# A minibinder against restriction endonuclease subunit S

Target, restriction endonuclease subunit S from Gammaproteobacteria (possibly a single domain): MSSEWRVTKIEEIAAPFSTALATGPFGSAISSKYFVDSGVPVIRGSNLSADASTRLIDADLVFVSQEKASEFQRSVARRGDLVFTCWGTINQVGLIDGRSKFESYIVSNKQMKLTVDPVKADHRFIYYVFSGPVKQSEILDNGIGSSVPGFNLGQLRQHEVLLPPLEEQKRIADLLEFS

Starting design, a 76-residue minibinder: MSEEEIEAIESLIRFLMMMFGLNGKSAKKVKKNASIDDLIKILEELLSSMNSRSEYKKFEKIVKKAEELLKEKKKQ

In silico complex, binder last:
Amino acid sequence: MSSEWRVTKIEEIAAPFSTALATGPFGSAISSKYFVDSGVPVIRGSNLSADASTRLIDADLVFVSQEKASEFQRSVARRGDLVFTCWGTINQVGLIDGRSKFESYIVSNKQMKLTVDPVKADHRFIYYVFSGPVKQSEILDNGIGSSVPGFNLGQLRQHEVLLPPLEEQKRIADLLEFS
Amino acid sequence: MSEEEIEAIESLIRFLMMMFGLNGKSAKKVKKNASIDDLIKILEELLSSMNSRSEYKKFEKIVKKAEELLKEKKKQ
């Protein structure tokens, strides 16, 4: 174990496209008047947990039409993406993975998403970092001590994580997956 | 238990120590090829930090499994 763990900002490990870090649609663009019985599911605060053993709560999902979701492609999160609550219970973090009911979700206006660049970091490792008490406390402290309450993209971009080499991240994440 | 398996447990311990804020003397020991006894003590410290809270049950399970494996290795 001679490898060095390097301090890295979230913006440095986001996938190299503009919507790798994005919030849900502004205002009431995805409101209850647009909910339908089936289509693209919506991630809301009730679908996220602060519990590290619960990646996504696929219960009581609401949906929007494919047409409505296509208006807000920037806010679509897919398998491998992390989801954070911006407003409300700001220590919630989710991960869309192979156990999720759907391939894609649209995040609500109170959520934001992160697509990790897979050559720079393992998305599961990053999920576990944000699920732990140190990072959870940092998120909560930033919200309380800030003139801007909540947890926004600017703050997420600047959050630091301590990263081992990618292969070590994968080993750690693999161990945590099997428990 | 192979040397590779021990190295994986050491990596996991370093991660959990960072995650739960256990950075002092224990962190330095893991970096310097800690003994099996040292690793067991750190795992017990991690369990104490989790304090049986339900949101950490997943980590508690893997820490207890890692401790079990190290104790069995020590009997060799």

The site is a largely helical face of the target, with hydrophobic W5, F125, Y128, V129, I172, L175 and L176 bordered by E168, the A50 to S53 loop and the S131 to V134 stretch. The binder meets it with helix 1, helix 4 and the loop before helix 4. All structures and binding effects here come from computer modelling, not measurement.

## Helix 1 and the loop before helix 4

What do E7M, S11Y and Y56W do to the starting design? Binder E7 has no steady contact, S11 lies against target I172 and hydrogen-bonds to E168, and Y56 rests on target P133.

Predicted affinity falls. W56 spreads onto target S131 and G132, while Y11 keeps the serine's neighbours but loses its hydrogen bond, a possible source of the drop.

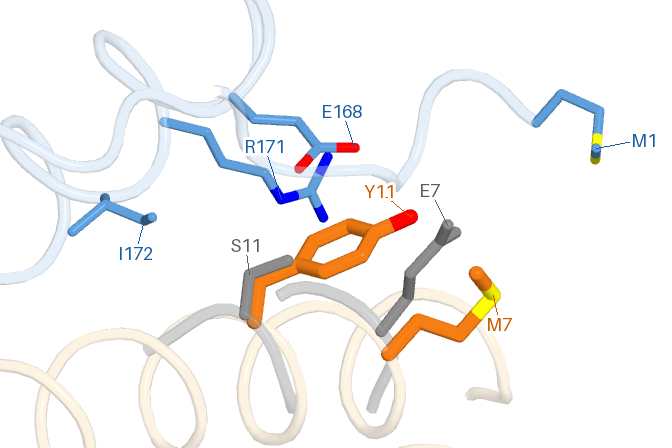
S11Y and E7M near target E168, R171 and I172, with old side chains gray, new ones orange and target residues blue. Here and below, any dashes link polar atoms that lie close in one sampled model; a bond that most other predictions lack is treated as absent in the text.

How does the starting design take R14A, M19N, D38E and K58R? Binder R14 touches target W5, M19 meets S131, G132 and V134, and D38 is off the interface. K58 contacts target S53, Y128 and the L176 backbone.

The variant is expected to be a weaker binder. A14 and N19 only graze the target, and R58 hydrogen-bonds to Y128 but sits near target R55. Lost packing and charge repulsion could both contribute.

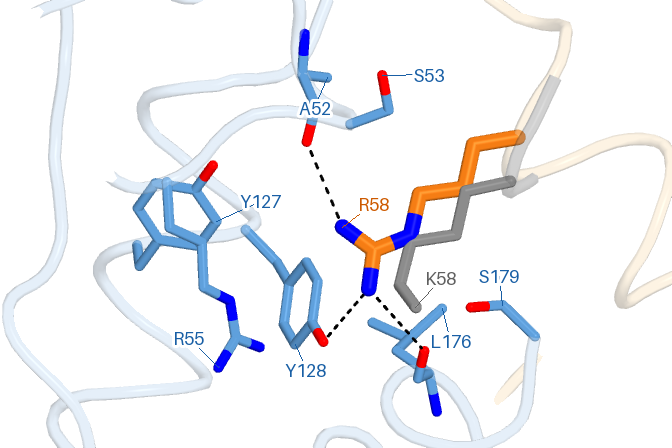
K58R among target S53, R55, Y128 and L176.

What about E7D, F15E, F20W and Y56F? Binder E7 is free of the target, F20 and Y56 both touch P133, and F15 nestles among target W5, F125, Y128, V129, I172 and L176.

Computed binding drops sharply, and no reliable pose emerges. F15E is the likeliest cause, since burying a charge among hydrophobic side chains is costly.

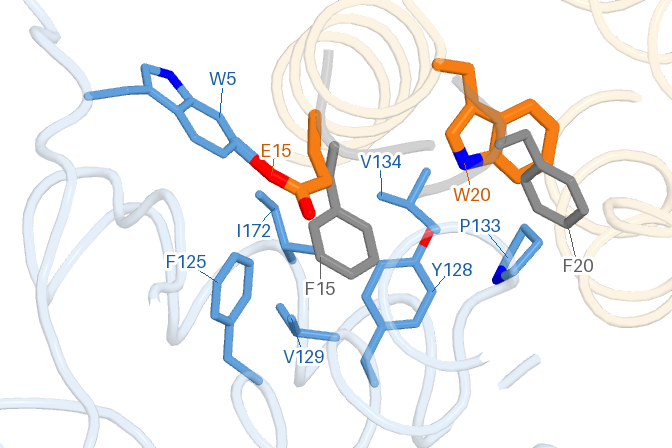
F15E and F20W with target W5, F125, Y128 and P133.

What follows from K28H, at a helix 2 position with no steady contact, and E55Q, where the binder's glutamate lies against target D51?

Predicted affinity rises, and this variant becomes the running best. Q55 only brushes target A50 to A52, while binder R14 gains a salt bridge to E168. Removing a negative charge beside D51 plausibly relieves repulsion, though K28H may also contribute.

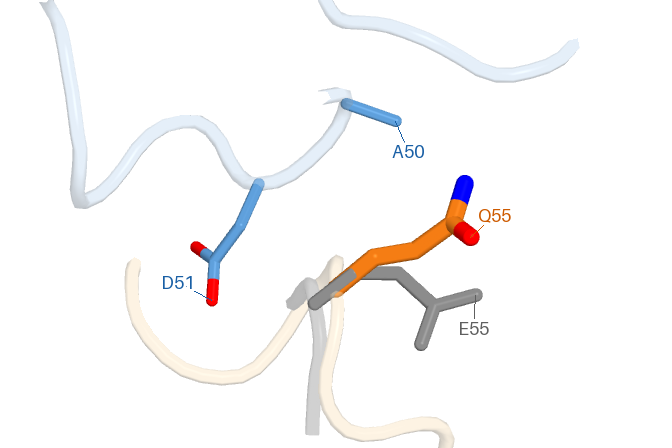
E55Q beside target A50 and D51.

## Around target Y128 and L176

How do M19N and K58R fare on this new background? Binder M19 contacts target Y128, G132 and the V134 backbone, and K58 contacts Y128, L176 and S179.

Computed binding goes down. N19 keeps the backbone bond to V134 but otherwise touches only V129. R58 hydrogen-bonds to target Y128, L176 and E177, yet approaches R55 and R99, whose positive charges may offset those bonds.

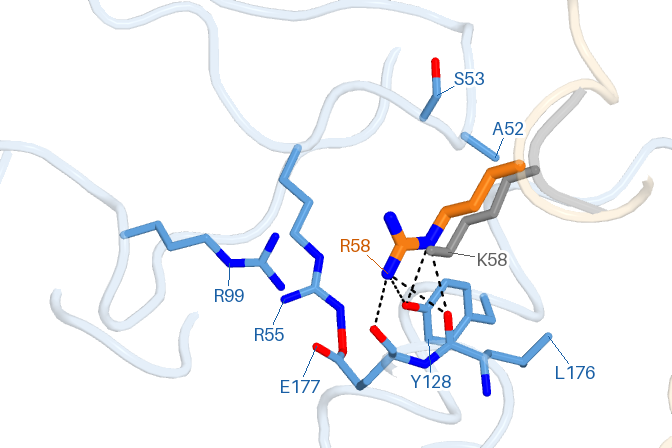
K58R with target R55, R99, Y128 and E177.

And if K58R, replacing that same lysine, comes with I6L and M18H? Binder I6 has no steady contact, and M18 lies on target W5 and L162.

Predicted affinity holds about level, and the running best stays. H18 keeps the methionine's partners. R58 bonds to the backbone of target L176 and E177 but is again near R55, and binder R14 loses its salt bridge. Gains and losses may cancel.

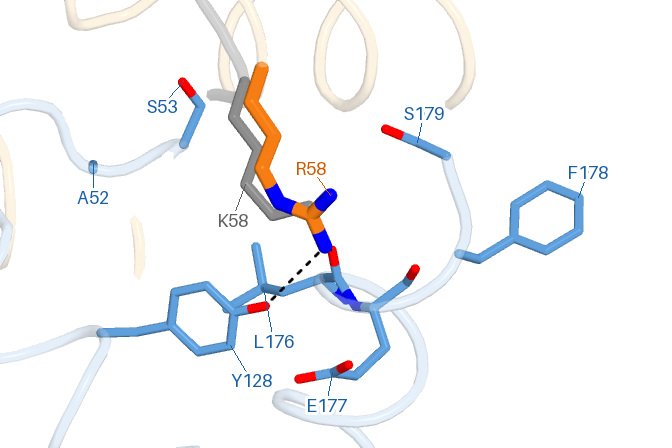
K58R near target Y128, L176, E177 and S179.

What happens when M18H and M19N join V63A? Binder M18 covers target W5 and L162, M19 meets Y128, G132 and V134, and V63 makes no steady contact.

This variant is expected to be a stronger binder, and all three substitutions are carried forward. H18 preserves the packing, and N19 hydrogen-bonds to the backbone of target Y128 while still pairing with V134. The Y128 bond is absent from the earlier M19N variants, so asparagine's value probably depends on its surroundings.

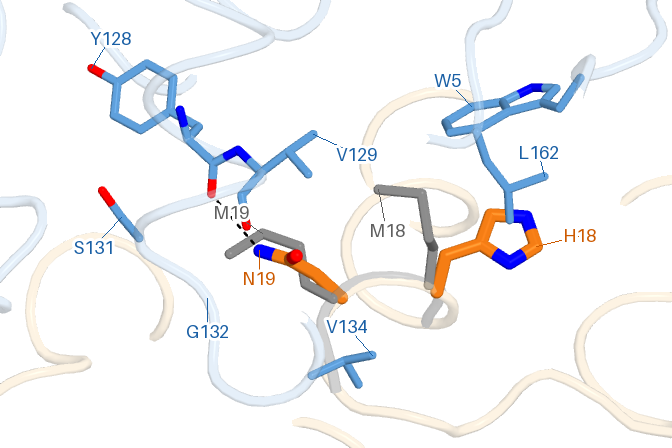
M19N and M18H against target W5, Y128, V134 and L162.

## The aromatic contacts

What comes of F15Y, Q55L, Y56F and F59V? Binder F15 fills the hydrophobic patch, Q55 skims the target's D51 loop, Y56 touches P133, and F59 spans target A52, Y128, S131, G132 and L176.

Predicted affinity falls steeply. L55 reaches target L176, but V59 hardly touches it, F56 leaves P133, and Y15 gives up W5 and V129. Y15 also bonds to the Y128 backbone as binder N19 lets go. Reduced aromatic packing probably explains much of the loss.

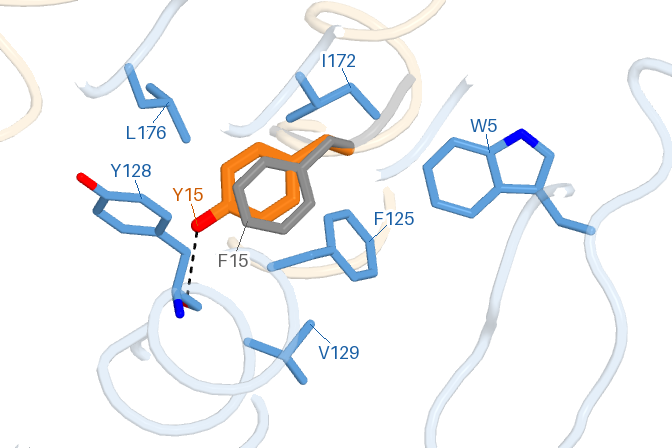
F15Y among target W5, F125, Y128 and I172.

What if both those phenylalanines become tyrosine, through F15Y and F59Y, alongside E7R at a position without steady contact?

Computed binding goes down by a wide margin. Y15 loses target W5 and again replaces binder N19 at the Y128 backbone, while Y59 retains only A52 and L176. The added hydroxyls seem to fit these snug sites poorly, though neither is tested alone.

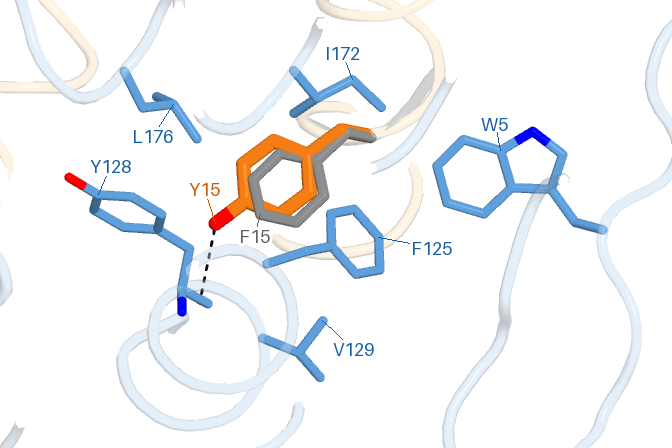
F15Y with target W5, Y128, V129 and L176.

How does F59V, replacing that broadly packed ring, fare with R14K? Binder R14 currently hydrogen-bonds to target S3, lies on W5 and pairs with E168.

A weaker binder is expected. K14 keeps only target W5, and V59 only L176. Valine is probably too small to bridge the surface that phenylalanine covers, and the lost polar contacts may add to the cost.

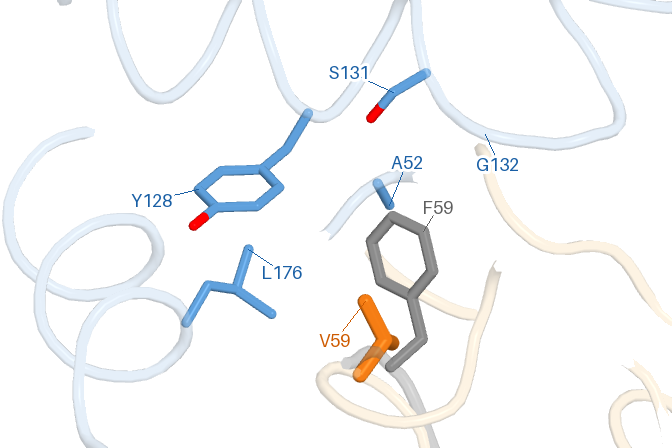
F59V facing target A52, Y128, S131, G132 and L176.

What is the effect of L12K, F15P, G21R and F59G? Binder L12 rests on target L175 and L176, G21 grazes V134, and F15 and F59 supply the broadest hydrophobic contacts.

Predicted affinity plummets, and the model cannot place the binder with confidence. Losing both rings, charging a hydrophobic contact and putting proline in a helix could each be damaging.

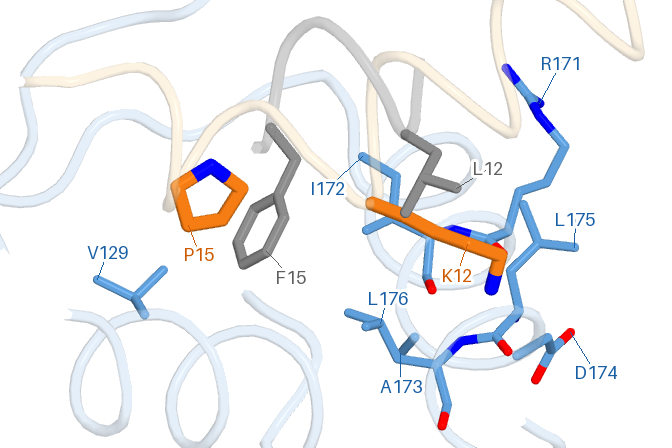
F15P and L12K, overlaid on the earlier design's pose, near target I172, L175 and L176.

What do N19F and Q55Y bring? Binder N19 bonds to the backbone of target Y128 and V134, while Q55 lightly touches A50 to A52.

Computed binding is far lower. F19 lies across target S131 to P133 with neither hydrogen bond, and Y55 meets D51. Binder F15 also loses V129, and K58 loses A52 and Y128, suggesting that the added bulk shifts the fit.

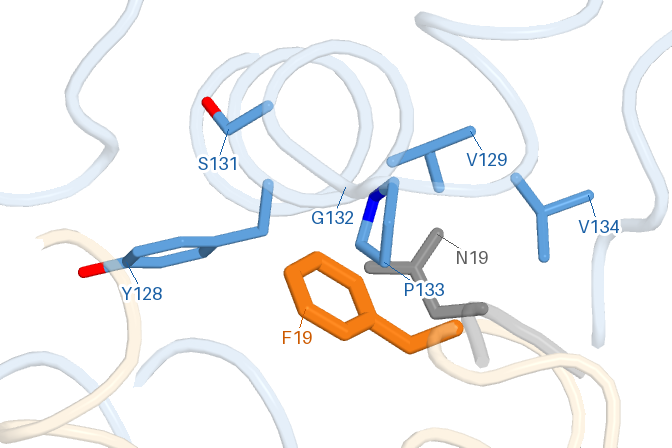
N19F beside target Y128, G132, P133 and V134.

## Along the target's C-terminal helix

Where do L12P, R14K and I62L lead? Binder L12 and I62 both touch target L175 and L176, I62 also reaches S179, and R14 engages S3, W5 and E168.

The variant is expected to be a much weaker binder. P12 keeps only target L175, K14 only W5, and L62 loses S179. Proline probably distorts helix 1, which would fit the contacts also lost by binder F15 and N19.

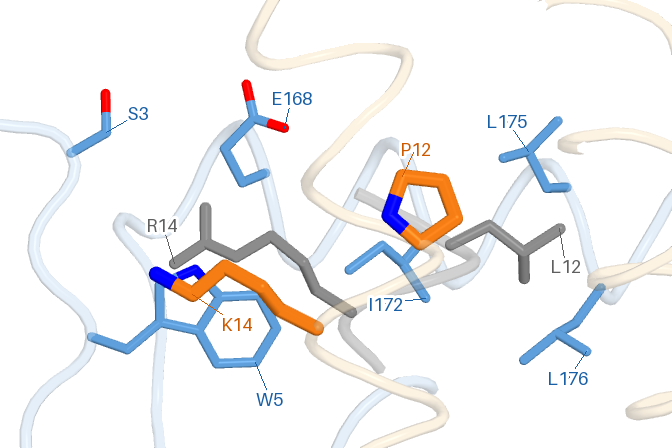
R14K and L12P with target S3, W5, E168 and L175.

What about I9V and S11E? Binder I9 just reaches target L175, and S11 sits on I172 while hydrogen-bonding to E168.

Predicted affinity falls a long way, leaving no dependable pose. S11E would put a negative charge against target E168, making it a likelier cause than the small trim at position 9.

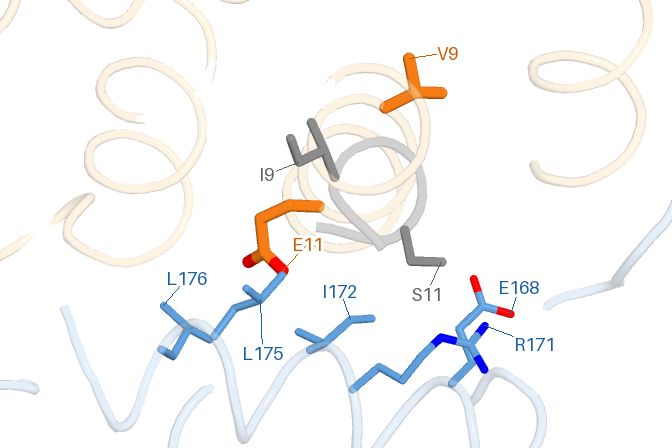
S11E and I9V, overlaid on the earlier design's pose, near target E168, I172 and L175.

How do A8D, R53K, K57A and I62T play out? Binder A8 grazes target L175, R53 and K57 have no steady contacts, and I62 lies against target L175, L176 and S179.

Computed binding goes up, making this the running best. D8 forms a salt bridge with target R171. T62 keeps its packing and adds a hydrogen bond to S179, which binder K61 now also engages. These polar pairings plausibly outweigh the loss of binder R14's bridge to E168, though no substitution is isolated.

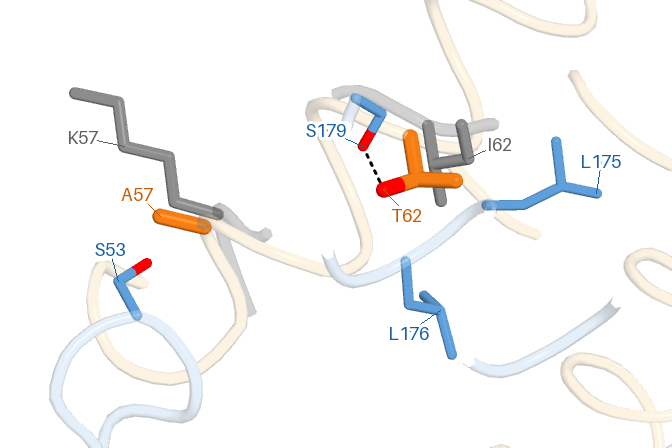
I62T and K57A near target S53, L175, L176 and S179.

What do R14A, D38E and K58R do here? Binder R14 now touches target W5 and the S3 backbone, D38 remains off the interface, and K58 contacts A52, S53, L176 and E177.

Predicted affinity is essentially unchanged, so the running best stands. A14 still touches target W5, and R58 bonds to S179 as binder K61 loses its bond there. With its salt bridge already gone, R14 may have little left to contribute.

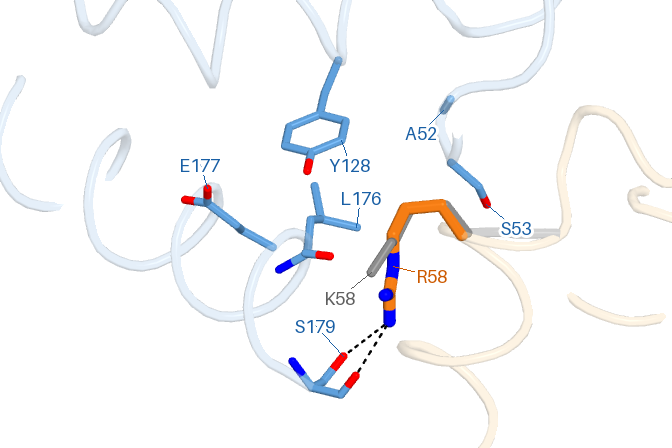
K58R among target A52, S53, L176 and S179.

What results from E7P, D8S, I9V and A57Y? Binder D8 pairs with target R171, while E7, I9 and A57 only skim target M1, L175 and S53, respectively.

Computed binding goes down sharply. S8 cannot keep the salt bridge, V9 and Y57 make no steady contact, and binder L12 loses target L176. The missing charge and a proline in helix 1 are both plausible causes.

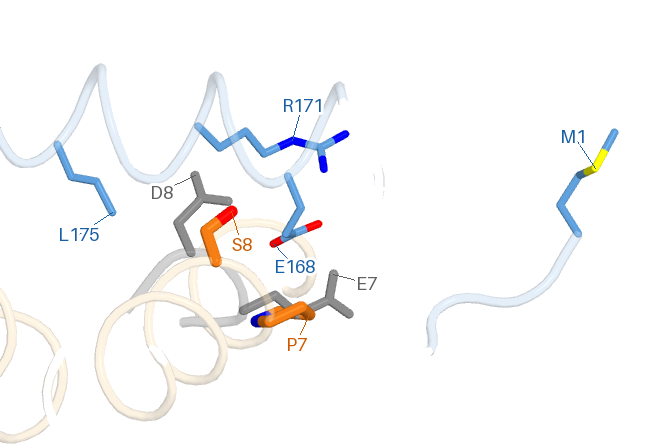
D8S and E7P near target M1, E168, R171 and L175.

## What this target wants

The best design overall carries A8D, M18H, M19N, K28H, R53K, E55Q, K57A, I62T and V63A. It has a confidently modelled interface and is predicted to bind far more strongly than the start.

Its sequence: MSEEEIEDIESLIRFLMHNFGLNGKSAHKVKKNASIDDLIKILEELLSSMNSKSQYAKFEKTAKKAEELLKEKKKQ

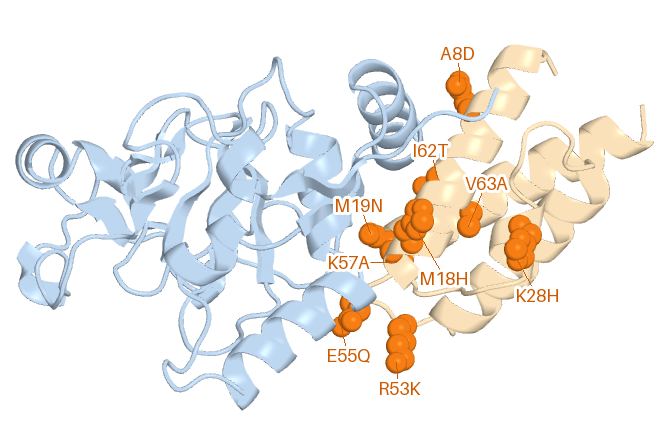
The final complex, with the target pale blue, the binder pale orange and side chains that differ from the start as orange spheres.

Although substitutions always come in groups, the predictions favor a hydrophobic centre: phenylalanine at binder positions 15 and 59, flanking target Y128, and leucine at 12 against L175 and L176. Around it they favor compact polar side chains on the binder: aspartate at 8 for target R171, serine at 11 for E168, and threonine at 62 for S179. Asparagine suits position 19 when it can reach the target's Y128 backbone, and neutral glutamine suits 55 beside D51. Binder position 18 accepts histidine, while arginine at 58 shows no advantage over lysine.

The predictions argue against proline in helix 1, charge in the hydrophobic centre, an acid facing target E168, tyrosine or smaller residues at binder positions 15 and 59, and bulky rings at 11 and 19.